# A helical minibinder against otoraplin

The starting design is a 65-residue, three-helix minibinder that lays its second and third helices across otoraplin from the bullfrog *Aquarana catesbeiana*. All structures and binding outcomes here are computed predictions, not measurements.

Target sequence: VYMQKLSDKKLCADDECIYAISFGRAEDDYNAPDCRFVNLKKGELVYIYTKLVKENDDAGEFWSGSVYSDQYRDQQGLVGYFPSSLVTELTVYKDELQELPTTAVDFYCD

Starting binder: SRERRRVIREIRIMIRLLERFDDEDIQYFLERARRIIENPRVPLFFLYNLLRQARNVYRHALRQQ

Predicted structure:
Amino acid sequence: VYMQKLSDKKLCADDECIYAISFGRAEDDYNAPDCRFVNLKKGELVYIYTKLVKENDDAGEFWSGSVYSDQYRDQQGLVGYFPSSLVTELTVYKDELQELPTTAVDFYCD
Amino acid sequence: SRERRRVIREIRIMIRLLERFDDEDIQYFLERARRIIENPRVPLFFLYNLLRQARNVYRHALRQQ
Repeated sequence: VYMQKLSDKKLCADDECIYAISFGRAEDDYNAPDCRFVNLKKGELVYIYTKLVKENDDAGEFWSGSVYSDQYRDQQGLVGYFPSSLVTELTVYKDELQELPTTAVDFYCD
Repeated sequence: SRERRRVIREIRIMIRLLERFDDEDIQYFLERARRIIENPRVPLFFLYNLLRQARNVYRHALRQQ
């Protein structure tokens, strides 16, 4: 069963959402509520790949990204969502972003 | 980049397995996956995530049959 979408639209650095928008730091812990999301530990560094467009006041503002770690070579780059409010961008690589539609696949997970 | 070629080969296998499903979200995913694996500048970690995503999509598609 497909997971419910967090948003119908996303902002990306490129039309395939491959390149990082920015590099940031988690300012607080985050415990993923389901497999669409990733855990964050305060102080962890993250690459940010997409920024979901907030559809209404009921939806949180979520970004997707991966925690940087040189210890997880086989699973390096696990991508998932987290609240944007918990991450401070340290370096912004791309200021002009492209708006793309999301699909159910963007939110499907194991 | 031997590992890169291996991962792309596995992604191509998943693309072939997924092509048969009549689901517009799956077909959109495949169009993007085909473009991504032909782009030599895509980082290896992104290819790992693409492969993981393809496998998840396939398992889900089989449950819907």

On binder helix 2, R32 and R35 form salt bridges with target E16, Y28 rests on target T103, and F29 meets target V105. The binder's I36, V42 and F46 gather around target I18. Helix 3 crosses target Y49 and the loop carrying target V79, then runs on to the target's C-terminal segment, V105 to D110. Residues belong to the binder unless marked as the target's, and the baseline is the best design so far.

## The middle of helices 2 and 3

Step 1 makes R32Y on helix 2 and N49R on helix 3, and the predicted effect on binding is a large improvement. Y32 gives up the salt bridge to target E16 but keeps the packing and the backbone hydrogen bond. N49 hydrogen-bonds to the backbone of target G77 and V79; the longer arginine lies along both, reaches target Y49 and bonds to the backbone of target I18. That reach may help, though the two mutations cannot be credited separately. Both enter the baseline.

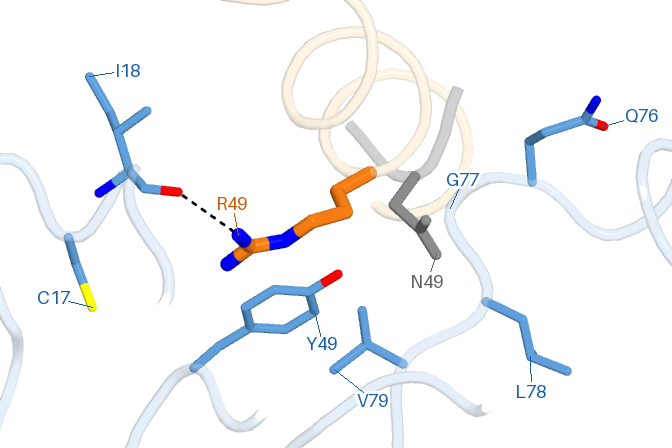
N49R among target I18, Y49, G77 and V79, with the old side chain gray, the new one orange and target residues blue. The close-ups each come from a single predicted structure, whose polar contacts are dashed; some don't hold up in repeat predictions, and the text doesn't count them.

Step 2 pairs F46L with N56K, both on helix 3, and renders the modelled binder far less sticky. The smaller leucine meets target Y19 instead of target I18. K56 leaves target C109 and hydrogen-bonds to the backbone of target V105 and Y108. The whole pose shifts, taking F29 off target V105, and the new bonds apparently do not repay the disruption. Neither mutation is kept.

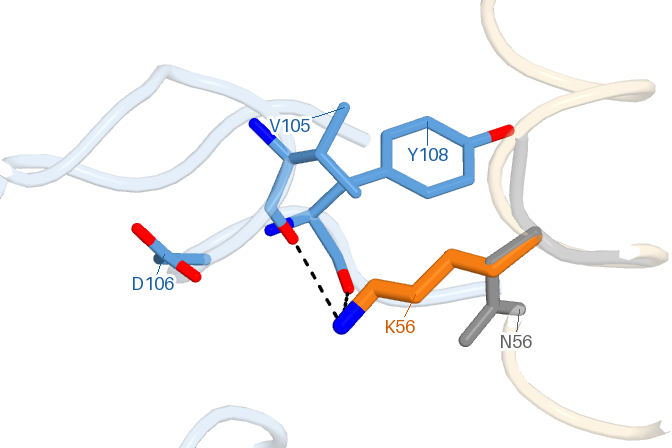
N56K near target V105, D106 and Y108, with the old binder superposed on the new pose.

Step 3 sets a variant with Y32V and N56Y against the baseline, and it is predicted to bind far more weakly. No reliable pose emerges, so the new contacts are unknown. Valine may be too short to cover target E16 as Y32 does, or a bulky ring may not fit where N56 sits against target Y108 and C109. The baseline stands.

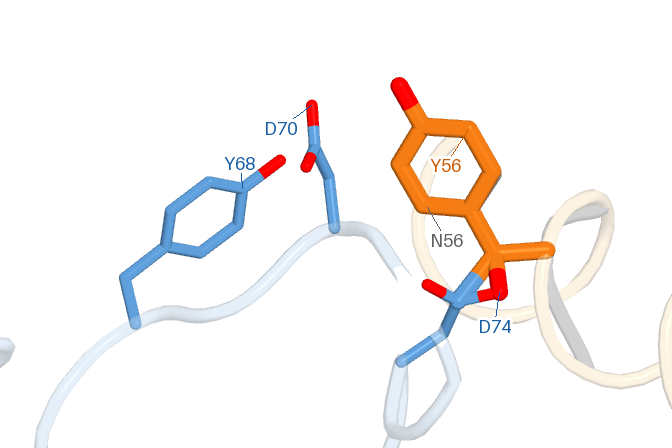
N56Y with target Y68, D70 and D74, the old binder overlaid on the new pose.

Step 4 makes M14L and R49W, and the computed effect on binding is a large reduction. Position 14, on helix 1, has no steady contact with either side chain. Tryptophan still covers target G77 and V79, but lacks arginine's packing against target Y49 and its bond to the target I18 backbone. A rigid ring seems a poor substitute for a flexible chain here, although M14L could contribute. Both are dropped.

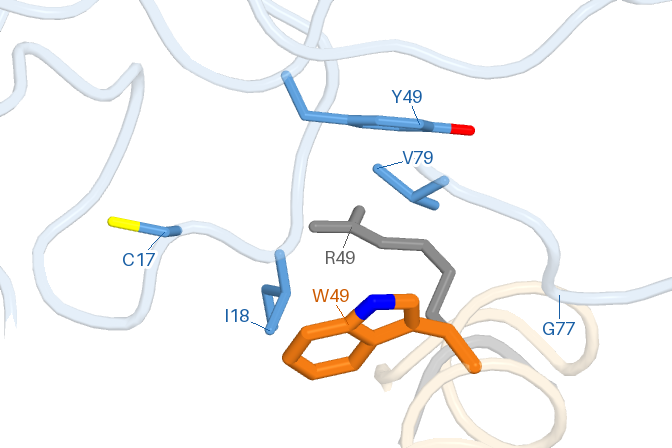
R49W beside target I18, Y49, G77 and V79.

## The target's C-terminal segment and central patch

In step 5, D25I and F29M on helix 2 make the binder far less sticky in the prediction. In the baseline, D25 only grazes target T103 to V105, while F29 sits against target V105. The variant has no dependable pose. Trading a flat ring for flexible methionine may loosen that hydrophobic contact, or the helix may miss an aspartate near its start. Neither is carried forward.

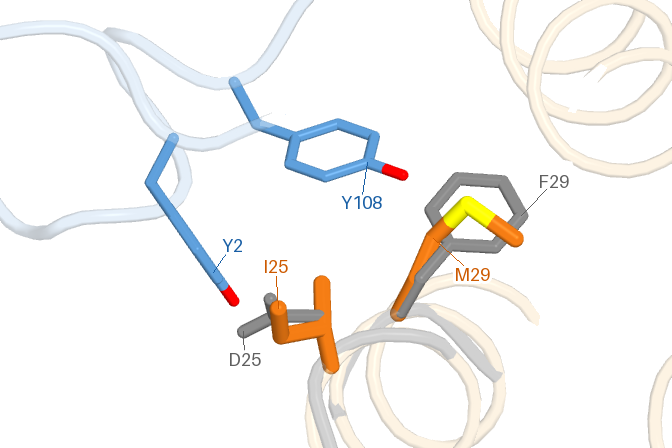
D25I and F29M with target Y2 and Y108, the old binder superposed on the new pose.

Step 6 compares R49I plus R63I with the baseline, and the two designs are expected to bind about equally. Position 63 just brushes target V1 either way. I49 cannot make the side-chain hydrogen bond to target I18, yet unlike tryptophan it retains packing against target Y49 as well as target G77 and V79. This suggests that arginine's aliphatic stem matters more than its charged tip. The baseline keeps both arginines.

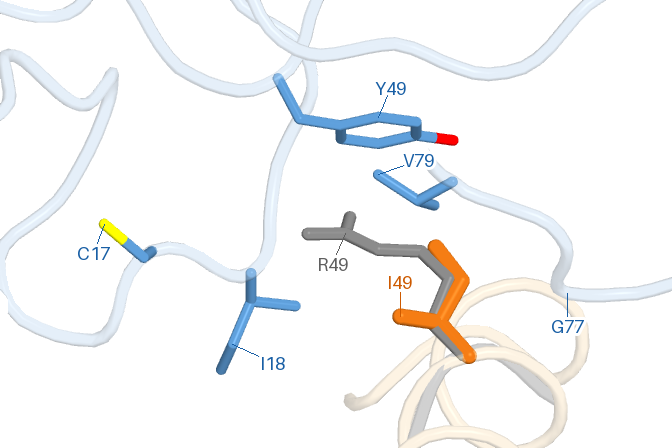
R49I among target I18, Y49, G77 and V79.

Step 7 introduces Y48F and H60R on helix 3, and the effect on predicted binding is a steep drop. Baseline Y48 lies against target Q76, while H60 nestles against target V1 and Y108 and bonds to the former's backbone. With the variant's placement uncertain, the contacts cannot say whether the missing hydroxyl or the longer, charged side chain is responsible. Both mutations are discarded.

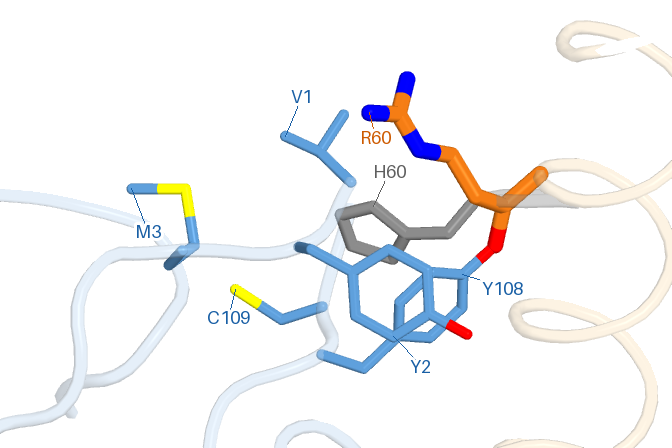
H60R with target V1, Y2, M3, Y108 and C109.

In step 8, Y28H and V57Y leave the modelled binder much less sticky, with no trustworthy pose. Y28 normally covers target T103, and V57 tucks against target V105 and Y108. Tyrosine could crowd a site that suits valine, and histidine offers less nonpolar surface at position 28, but either explanation is inference. The baseline is unchanged.

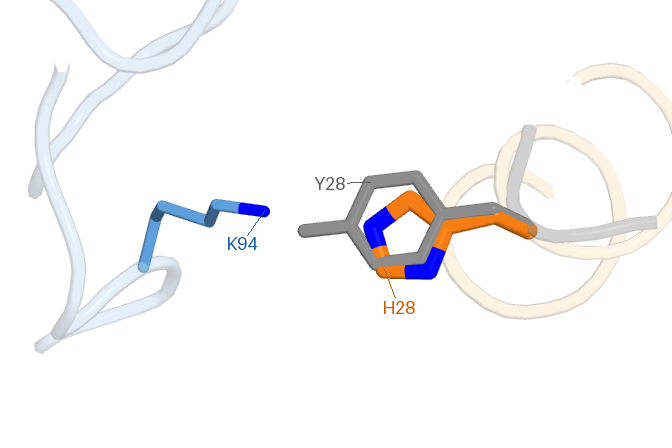
Y28H with target K94, the old binder overlaid on the new pose.

## Along the face of helix 3

Step 9 tests E38D with F45H against the baseline, and this variant is predicted to bind more tightly. Position 38, on helix 2, makes no steady contact before or after. F45, early in helix 3, has none in this baseline either, and histidine only skims target Y49. Nearby, V42 regains the contact with target I18 that it lost in step 1. A more polar ring may suit this edge position, but the contacts do not really explain the gain. Both mutations join the baseline.

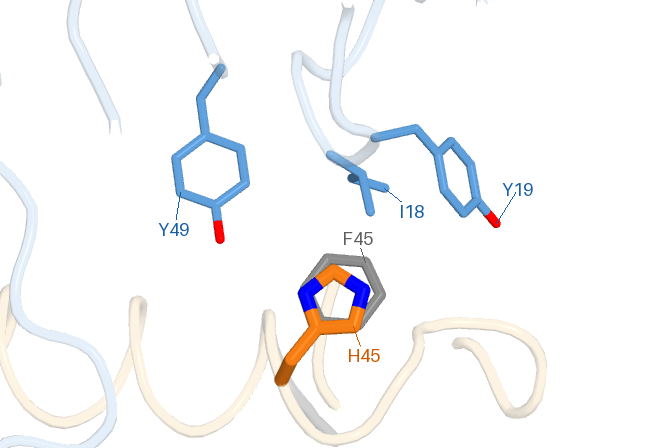
F45H beside target I18, Y19 and Y49.

Step 10 makes L30V and Q53K, and the computed effect on binding is about neutral. Position 30 stays off the interface. Lysine preserves glutamine's packing against target V105 and adds hydrogen bonds to the backbone of target V105 and Y108, while N56 slips off target Y108 and P43 off target I18. The gains and losses may simply cancel. The pair is not adopted.

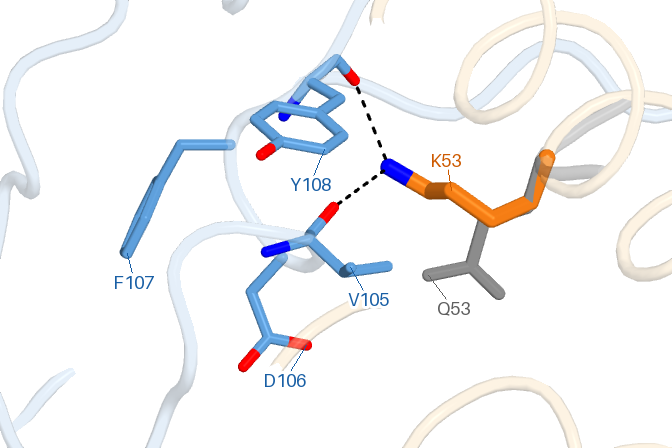
Q53K against target V105, D106, F107 and Y108.

In step 11, F46I and R52Q render the binder far less sticky by prediction. I46 still touches target I18 and adds target Y49. Glutamine stays on target L78 but exchanges arginine's backbone bond at target Q76 for one at target V79. Y48 also leaves target Q76, and R49 leaves target G77, so a looser hold on this loop is a plausible cause, as is losing the ring of F46. The baseline stays.

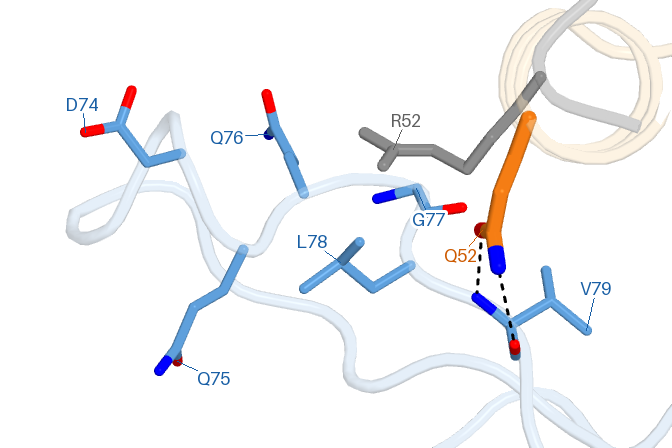
R52Q along the target loop from D74 to V79.

Step 12 combines I13E with Q53K, and against the baseline the variant is predicted to bind slightly more tightly. K53 again adds bonds to the backbone of target V105 and Y108, a sensible place for an amino group at the end of a short target helix. The same N56 and P43 contacts lapse as in step 10. Position 13, on helix 1, has no steady target contact, so the interface does not explain why this pairing fares better. Both mutations are carried forward.

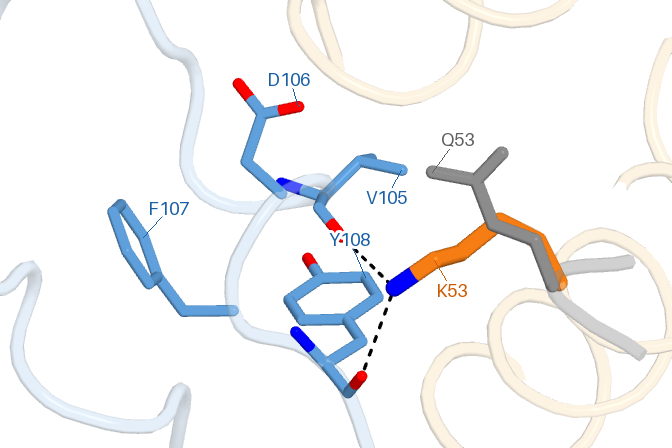
Q53K beside the target segment from V105 to Y108.

## Around target V105, I18 and Y49

Step 13 makes Y28L and F29L, and the expected effect on binding is a large reduction. The two rings cover target T103 and V105 in the baseline; with leucines, the binder finds no convincing placement. Taken with steps 5 and 8, this suggests that hydrophobicity alone is not enough and that at least one ring matters. The aromatic pair stays.

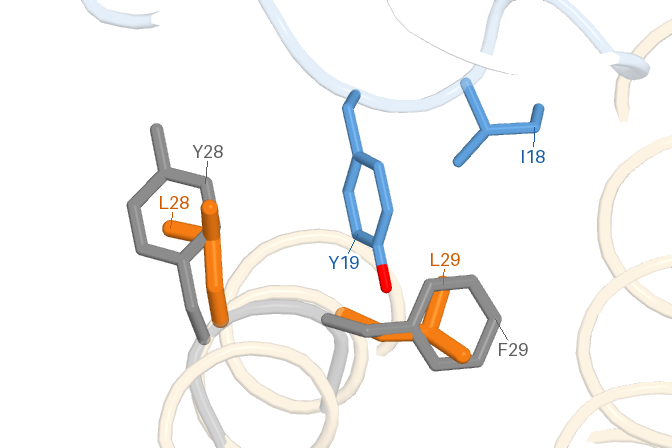
Y28L and F29L with target I18 and Y19, the old binder superposed on the new pose.

In step 14, E3Y and K53I make the modelled binder far less sticky and its pose uncertain. E3, on helix 1, has no steady contact in the baseline. Isoleucine's side chain cannot supply lysine's hydrogen bonds to the backbone of target V105 and Y108, and its branched shape may fit poorly where glutamine and lysine both sit. That makes K53I the likelier cause, though it is not isolated. Neither is retained.

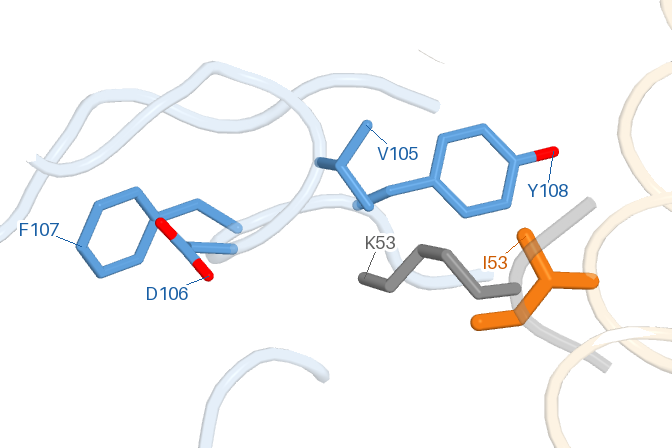
K53I with target V105, D106, F107 and Y108.

Step 15 puts F46V with R49L against the baseline, and the variant is computed to bind much more weakly. By now R49 rests on target Y49 and V79 without its earlier hydrogen bond, and F46 remains on target I18. There is no credible new pose to inspect. Since isoleucine at position 49 is tolerated in step 6, suspicion falls on shrinking F46, although leucine need not behave like isoleucine. The baseline holds.

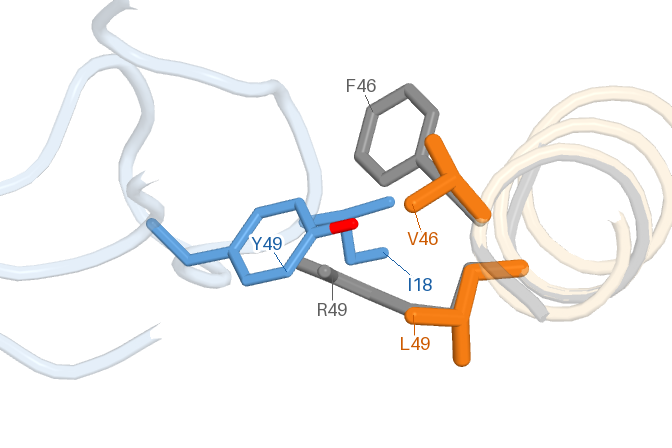
F46V and R49L with target I18 and Y49, the old binder overlaid on the new pose.

Step 16 restores two starting residues through H45F and R49N, and the effect on predicted binding is a large loss. Where H45 now grazes target D74 and Q75, phenylalanine settles against target Y49 and Q76. N49 recovers its bonds to the backbone of target G77 and V79 but no longer reaches target Y49. The binder's loop also loses its hold, with V42 leaving target I18 and P43 leaving target Y19. At least one of H45 and R49 therefore seems important, and both stay.

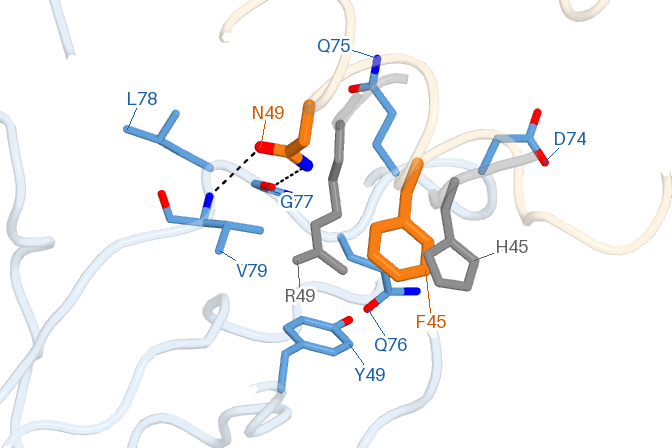
H45F and R49N with target Y49 and the target loop from D74 to V79.

## The interface as a whole

The best design carries I13E, R32Y, E38D, F45H, N49R and Q53K. It is predicted to bind far better than the start, and its interface is modelled with confidence.

Final binder: SRERRRVIREIREMIRLLERFDDEDIQYFLEYARRIIDNPRVPLHFLYRLLRKARNVYRHALRQQ

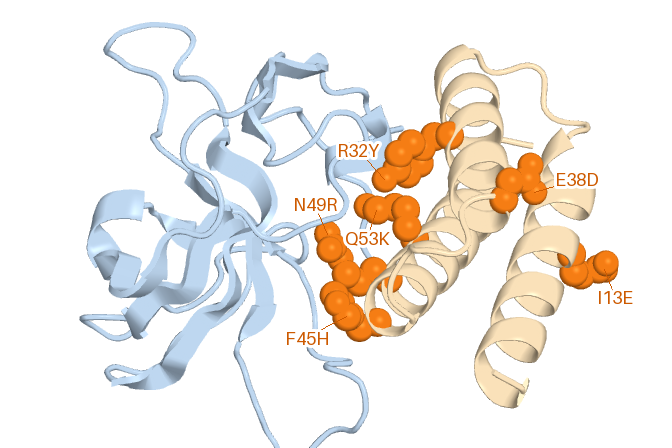
The final complex, with the target pale blue, the binder pale orange and side chains that differ from the start as orange spheres.

The predictions favor a binder that holds three patches at once, with the caveat that every mutation is tested in a pair. At the target's E16 to Y19 loop, they favor Y32 for packing and a backbone bond, R35 for a salt bridge, and nonpolar cover from I36, V42, P43 and aromatic F46. At target Y49 and the target's Q76 to V79 loop, they favor a side chain at position 49 that spans both, arginine or perhaps isoleucine, flanked by H45, Y48 and R52. At the target's C-terminal segment, they favor rings at positions 28 and 29, a long hydrogen-bond donor at 53, compact N56 and V57, R59 opposite target D110, and H60 against target Y108.

The predictions disfavor pairs that swap the rings at 28, 29, 32 or 46 for aliphatic side chains, enlarge 56 or 57, put tryptophan or asparagine at 49, or put isoleucine at 53. They give little reward to a new hydrogen bond that comes with lost packing elsewhere.